# Substitutions in a minibinder against an ImmA/IrrE metallo-endopeptidase

The binder covers a surface of short strands, loops and a little helix on an ImmA/IrrE family metallo-endopeptidase from Lacticaseibacillus, approaching it mainly through its own second and third helices.

Target sequence: MENDDYLTRIINYGLDHGVGVQTTSELSPYTPCGSNPATHMIVINHNWHIHRQIPYQAAHEIAHVLHEDPGVVYFHIPTAKRGIEAEANRSAIDILAPMYFDEVEPEDANIDEFLDAFAIPSYMYDVTYNAVRKFYENC

Starting binder: NDIEPFEELEKEIEDLLEKLEKDEGADETIIAVVQFLLESVRTLKEYMKKNKDDEEIVQEAFRQLAMAREPLREVKRKVEKQ

Computed backbone of the complex, before any changes:
């Protein structure tokens, strides 16, 4: 329910930035979301087995499109920590964190709760901390 | 710098899409995913052709081609069970 609200907001973010979005519930529970930067399209697999992670995957794929990353098929949410995937992960946090923390006071902000809410890997803690700090500074 | 694997997958996806478009019971979101895969493989093929001398790009294109096969297999299984 609350997760579905975040997914809707991520989809609207993508559409507002010229990213085409296709959803499906007909793929395997183990097929992650995908993107094609060249066609400005993403695919969201609503059947993904970690449902609360879907908004993060969607944001990650939107990031690939907005970055115009080389290559075209990103059917995975990798644990990669370097390069293009690391930059897409960082931008996914930059998209998603403001949506989550918008009504959270700085003294109440909890990075681990945010990561858990979207099943974001714990190695993203420092990136997320910096993104949330920047979010609160932009007032 | 062999583009044949990309052309083979492209043809496989084209054949699948043609079958799906003739199947009145096919799920419209599956048809859209197959079209997305087709466009993705076509883009990978052109990416390979333009960058054939860059070994890192070539390796990445093959990695992405392999990743596209998994959702394709899932779709093909669903079509065969209908």
């Amino acid at each position: 329910m609350e997760n579905d609200d975040y997914l809707t907001r991520i989809i609207n973010y993508g559409l507002d930035h010229g990213v085409g979005v296709q959803t499906t519930s007909e793929l395997s529970p183990y097929t992650p979301c995908g993107s094609n930067p060249a066609t400005h399209m993403i695919v969201i697999n609503h059947n993904w087995h970690i449902h609360r992670q879907i908004p993060y995957q969607a944001a990650h794929e939107i990031a690939h499109v907005l970055h115009e990353d080389p290559g075209v098929v990103y059917f995975h949410i990798p644990t990669a920590k370097r390069g293009i995937e690391a930059e897409a992960n960082r931008s996914a946090i930059d998209i998603l964190a403001p949506m989550y923390f918008d009504e959270v006071e700085p003294e109440d902000a909890n990075i681990d709760e945010f990561l858990d809410a979207f099943a974001i890997p714990s190695y993203m803690y420092d990136v997320t901390y910096n993104a949330v700090r920047k979010f609160y500074e932009n007032c | 710098n062999d583009i044949e694997p990309f052309e083979e997958l492209e043809k496989e996806i084209e054949d699948l899409l043609e079958k799906l478009e003739k199947d009145e019971g096919a799920d419209e979101t599956i048809i859209a995913v197959v079209q997305f895969l087709l466009e993705s493989v076509r883009t990978l093929k052109e990416y390979m052709k333009k960058n054939k001398d860059d070994e890192e790009i070539v390796q990445e294109a093959f990695r992405q081609l392999a990743m596209a096969r998994e959702p394709l297999r899932e779709v093909k299984r669903k079509v065969e069970k209908q």

All structures here, and every gain or loss, are computational estimates rather than measurements. Each variant is built on, and compared with, the best design so far, called the template. Substitutions are always in the binder.

## Val33His, Phe36Tyr and Ala68Phe

Val33 contacts target Thr24 and Leu27, Phe36 lies against target Ser35, Asn36, Met41, Ile42 and Val43, and Ala68 has no steady partner. What follows from enlarging all three?

Result: Predicted affinity falls sharply, and the binder cannot be placed reliably. Polar groups may suit these largely nonpolar contacts poorly, but no substitution is isolated.

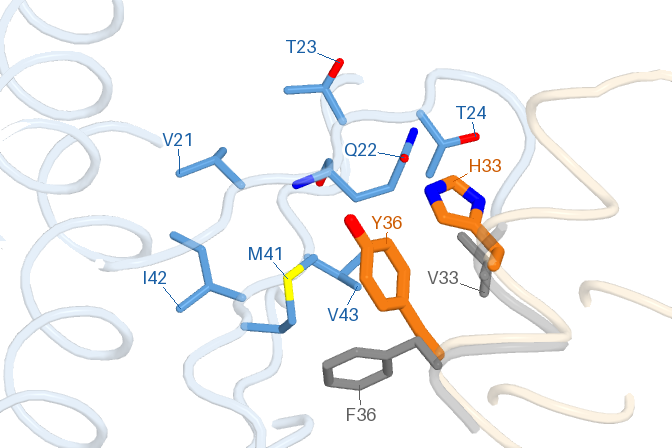
Phe36Tyr and Val33His overlaid on the template's pose near target Thr24, Met41 and Val43, with old side chains gray, new ones orange and target residues blue. Here and below, any dashes link polar atoms that lie close in one sampled model; only those that persist from model to model count as bonds in the text.

## Met67Phe

Met67, in helix 3, touches target His76. How does an aromatic ring compare?

Result: The variant is expected to be a weaker binder. Phe67 reaches target Tyr74 as well as His76, but binder Tyr47 leaves target Gly71, hinting at an unhelpful shift.

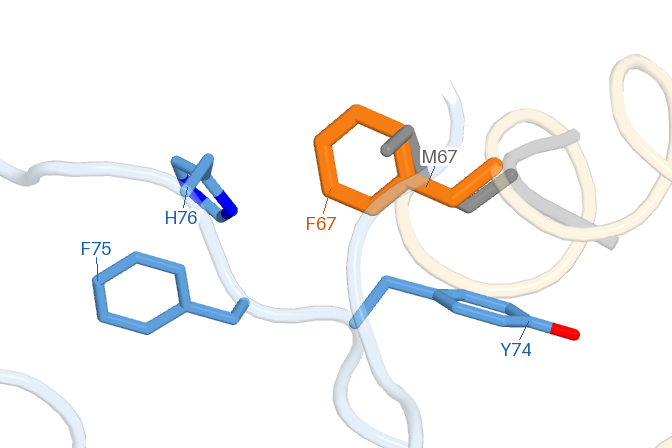
Met67Phe beside target Tyr74, Phe75 and His76.

## Glu39Asp and Met67Gln

Glu39 only grazes target Asn36 and Thr39, while Met67 meets target His76. What do a shorter acid and an amide do?

Result: The modelled interface improves, making this the template. Both new residues contact the target only lightly, but the backbone of binder Ser40 and Val41 now hydrogen-bonds to target Tyr74, so the benefit may be indirect.

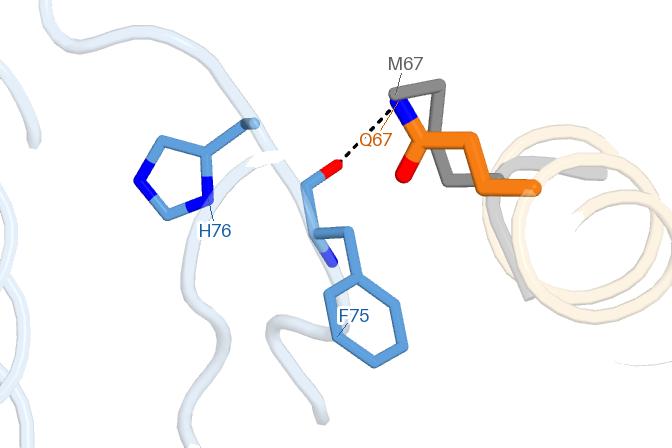
Met67Gln near target Phe75 and His76.

## Pro71Met

Pro71, in helix 3, rests against target Phe75. What happens with a long, flexible side chain?

Result: This is predicted to be severely damaging, and no dependable binding arrangement emerges. Proline's compact ring may matter for the fit or the helix's shape.

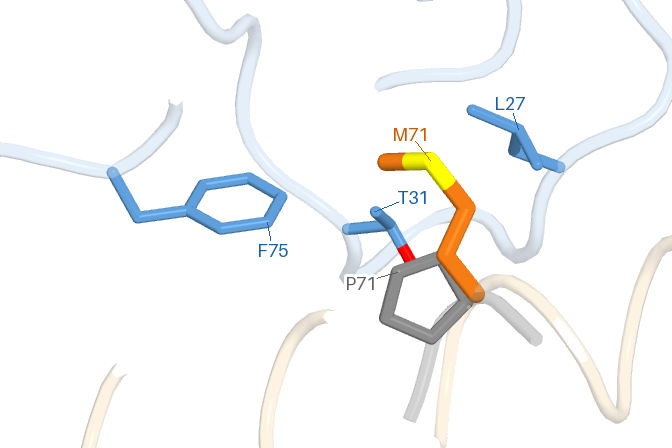
Pro71Met with target Leu27, Thr31 and Phe75.

## Val75Tyr

Val75, also in helix 3, brushes target Leu27. How does tyrosine fare?

Result: It comes out far behind in the prediction. Tyr75 hydrogen-bonds to target Thr24 and contacts Glu26 and Leu27, while binder Thr29, Ile30 and Val33 lose interactions with those same residues. The ring apparently displaces helix 2.

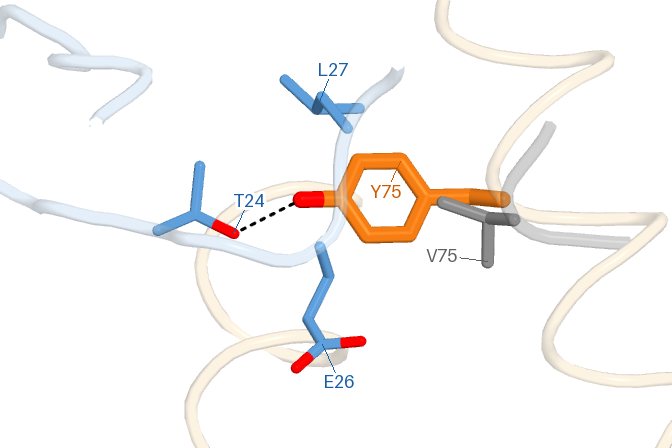
Val75Tyr among target Thr24, Glu26 and Leu27.

## Ala68Ile and Pro71Met

In the template, Ala68 touches target Tyr74 and Pro71 touches target Phe75. What do two larger hydrophobic residues achieve together?

Result: Predicted affinity falls. Met71 reaches target Thr31 and Tyr74, but Ile68 finds no stable partner. Binder Thr29 and Ser40 lose hydrogen bonds to target Thr24 and Tyr74 respectively, suggesting that the bulk unsettles helix 2's fit.

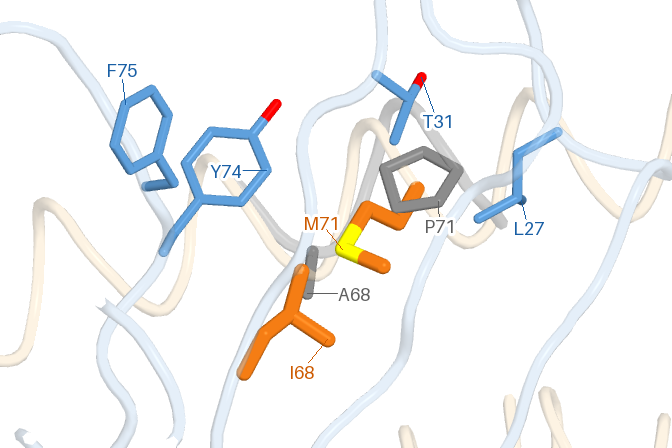
Pro71Met and Ala68Ile near target Thr31, Tyr74 and Phe75.

## Thr29Ser, Ala32Gly and Val75Ile

Thr29 hydrogen-bonds to target Thr24, Ala32 contacts target Gln22, and Val75 skims target Leu27. What comes of trimming the first two and extending the third?

Result: The combination is predicted to be advantageous and becomes the template. Ser29 keeps the hydrogen bond, Gly32 scarcely meets Gln22, and Ile75 settles against Leu27. Binder Glu74 gains hydrogen bonds to target Ser28 and Thr31, which may outweigh the loss of the backbone bonds to target Tyr74.

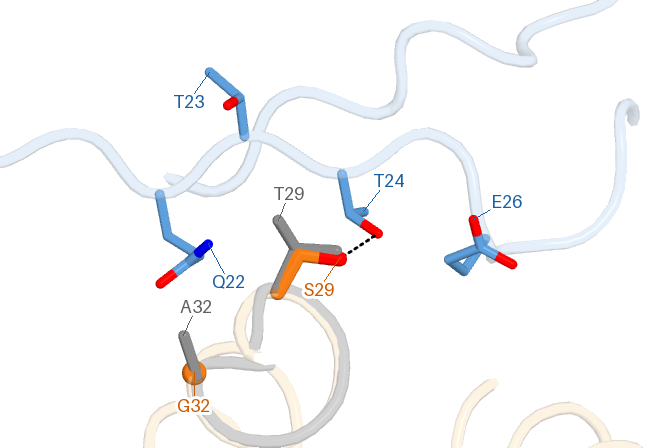
Thr29Ser and Ala32Gly beside target Gln22, Thr23, Thr24 and Glu26.

## Ser29Glu and Lys78Arg

Ser29 hydrogen-bonds to target Thr24, and Lys78 forms a salt bridge with target Glu26. What is the effect of glutamate and arginine?

Result: The modelled interface deteriorates badly. Arg78 preserves the salt bridge, but Glu29 gives up the hydrogen bond and brings negative charge near Glu26, making it the likelier cause. Binder Glu74 also loses its hydrogen bonds.

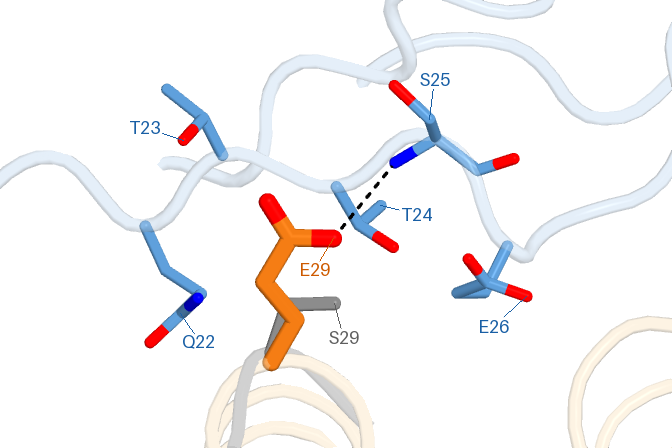
Ser29Glu near target Thr24, Ser25 and Glu26.

## Gly32Ala and Leu44Ile

In helix 2, Gly32 hardly touches target Gln22, and Leu44 lies against target Val72. How do these conservative substitutions perform?

Result: The variant comes out behind in the prediction. Ala32 regains Gln22 and Ile44 retains Val72, while binder Glu74 loses a hydrogen bond to target Ser28. The contacts offer little further explanation.

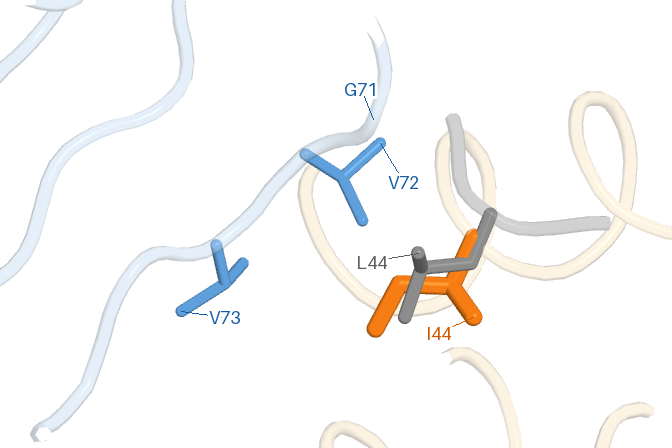
Leu44Ile beside target Gly71, Val72 and Val73.

## Phe36Tyr and Ser40His

Phe36 contacts its original patch plus target Phe75, and Ser40 hydrogen-bonds to target Asn36. What do a ring hydroxyl and a histidine bring?

Result: The variant is expected to be a much weaker binder, with no trustworthy placement. Either substitution could crowd the middle of the interface.

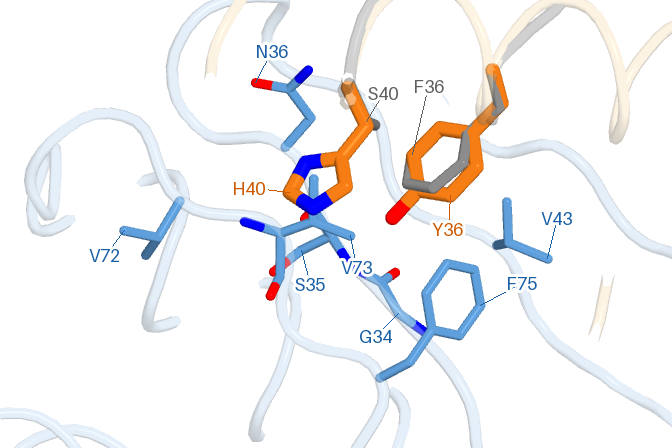
Phe36Tyr and Ser40His overlaid on the template's pose near target Ser35, Asn36 and Val43.

## Thr43Glu and Lys78Gln

Thr43 hydrogen-bonds to target Asn36, and Lys78 pairs with target Glu26. What if the first gains a charge and the second loses one?

Result: Predicted affinity falls steeply. Glu43 contacts target Ala38 and Val72 instead, and Gln78 bonds to the Glu26 backbone. These probably cannot replace the original hydrogen bond and salt bridge, and binder Glu74's bonds to target Ser28 also disappear.

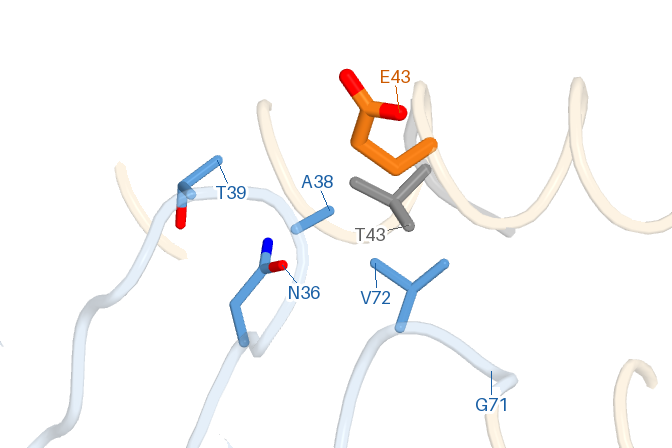
Thr43Glu among target Asn36, Ala38 and Val72.

## Ser40Ala and Leu44Pro

Ser40 hydrogen-bonds to target Asn36, and Leu44 covers target Val72. How do alanine and proline compare?

Result: The pair is predicted to be highly damaging. Both interactions fade to glancing contacts, and binder Ser29 loses its bond to target Thr24. Alanine lacks the hydroxyl, and proline may distort helix 2.

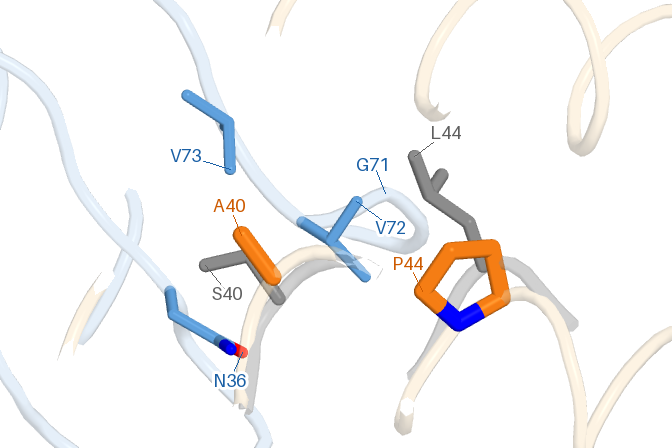
Ser40Ala and Leu44Pro near target Asn36 and Val72.

## Leu44Phe and Glu74Asn

Leu44 contacts target Val72, while Glu74 hydrogen-bonds to target Ser28 and Thr31. What follows from enlarging one and shortening the other?

Result: The modelled interface deteriorates greatly. Phe44 extends to target Val73, but Asn74 merely grazes Ser28. Asparagine may be too short to bond here, though the added ring could share the blame.

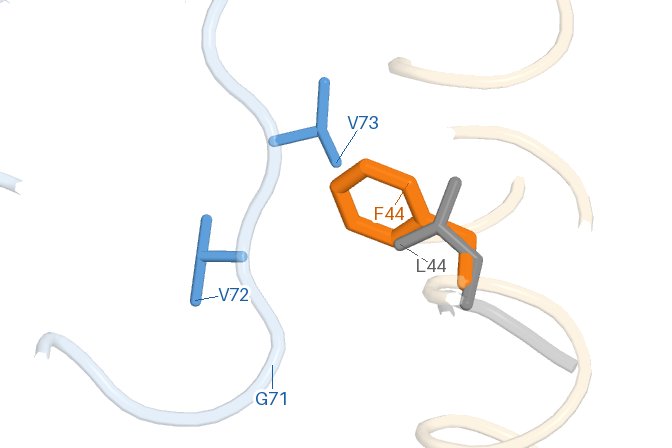
Leu44Phe beside target Val72 and Val73.

## Tyr47Arg and Gln67Trp

Tyr47 lies on target Pro70 and Gly71, and Gln67 lightly touches target Val73, Phe75 and His76. What do arginine and tryptophan offer?

Result: The variant is expected to be a stronger binder and is the new template. Arg47 only brushes Pro70, and binder Phe36 and Leu37 release target Phe75, but Trp67 rests against target Tyr74. That aromatic contact may help, although Phe67 also reached Tyr74 without benefit.

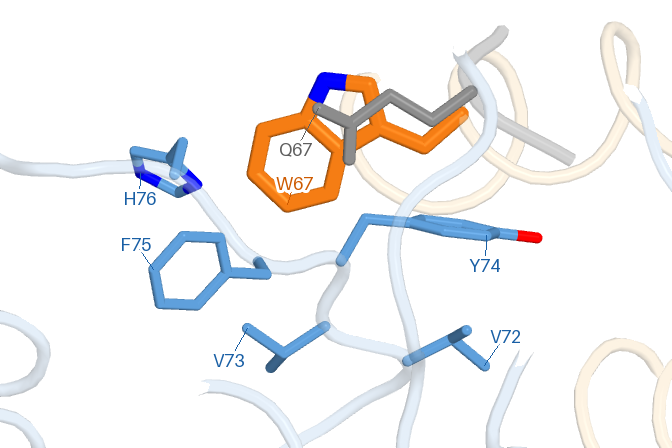
Gln67Trp near target Tyr74, Phe75 and His76.

## Phe36Arg, Trp67Tyr and Ala68Gly

Phe36 occupies the patch around target Met41 and Val43, Trp67 contacts target Tyr74, and Ala68 skims that tyrosine. How does replacing all three turn out?

Result: The variant comes out far behind in the prediction, and its position on the target is uncertain. A charge on the hydrophobic patch is a plausible cause, though not an isolated one.

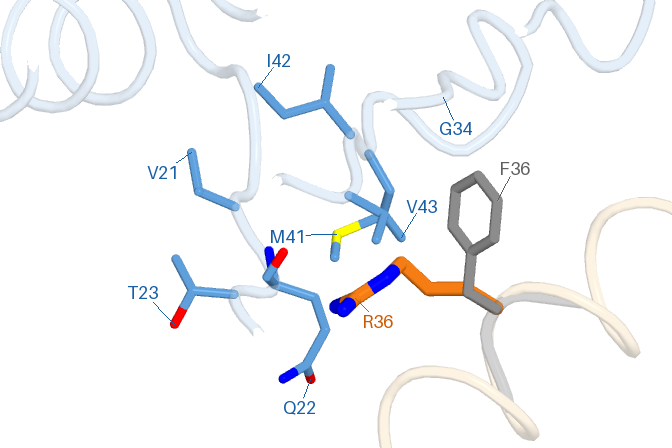
Phe36Arg overlaid on the template's pose near target Met41, Ile42 and Val43.

## Glu74His

Glu74, in helix 3, hydrogen-bonds to target Thr31 and the Ser28 backbone. What does histidine do?

Result: Predicted affinity rises, and the substitution is kept. His74 bonds to the backbone of target Glu26 and Ser28 and lies against Leu27 and Ser28, while binder Glu70 takes over the Thr31 bond. The ring appears to combine hydrogen bonding with close packing.

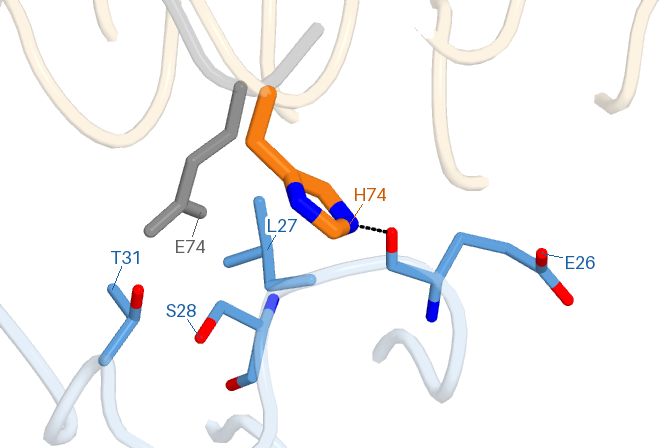
Glu74His among target Glu26, Leu27, Ser28 and Thr31.

## What the target wants

The best design carries Thr29Ser, Ala32Gly, Glu39Asp, Tyr47Arg, Met67Trp, Glu74His and Val75Ile. Its interface is modelled with confidence, and it comes out far ahead of the start in the prediction.

Final binder: NDIEPFEELEKEIEDLLEKLEKDEGADESIIGVVQFLLDSVRTLKERMKKNKDDEEIVQEAFRQLAWAREPLRHIKRKVEKQ

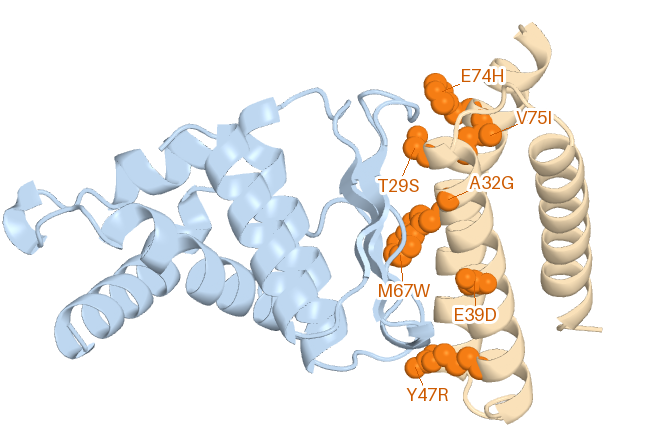
The final complex, with the target pale blue, the binder pale orange and side chains that differ from the start shown as orange spheres.

In helix 2, the predictions favor Phe36 on the target's Met41–Val43 patch, with hydrophobic Val33 and Leu44 against target Leu27 and Val72. Small hydroxyl residues supply the hydrogen bonds: Ser29 to target Thr24, and Ser40 and Thr43 to target Asn36.

In helix 3, they favor Trp67 beside target Tyr74, compact Pro71, His74 along the target's Glu26–Ser28 loop, Ile75 against target Leu27, and a positive charge at 78 for target Glu26.

They disfavor phenylalanine at binder position 67, methionine at 71 and tyrosine at 75. With less certainty, since these came in combinations, they also warn against replacing Phe36 or Leu44, putting an acid at 29, and removing the hydroxyls at 40 and 43.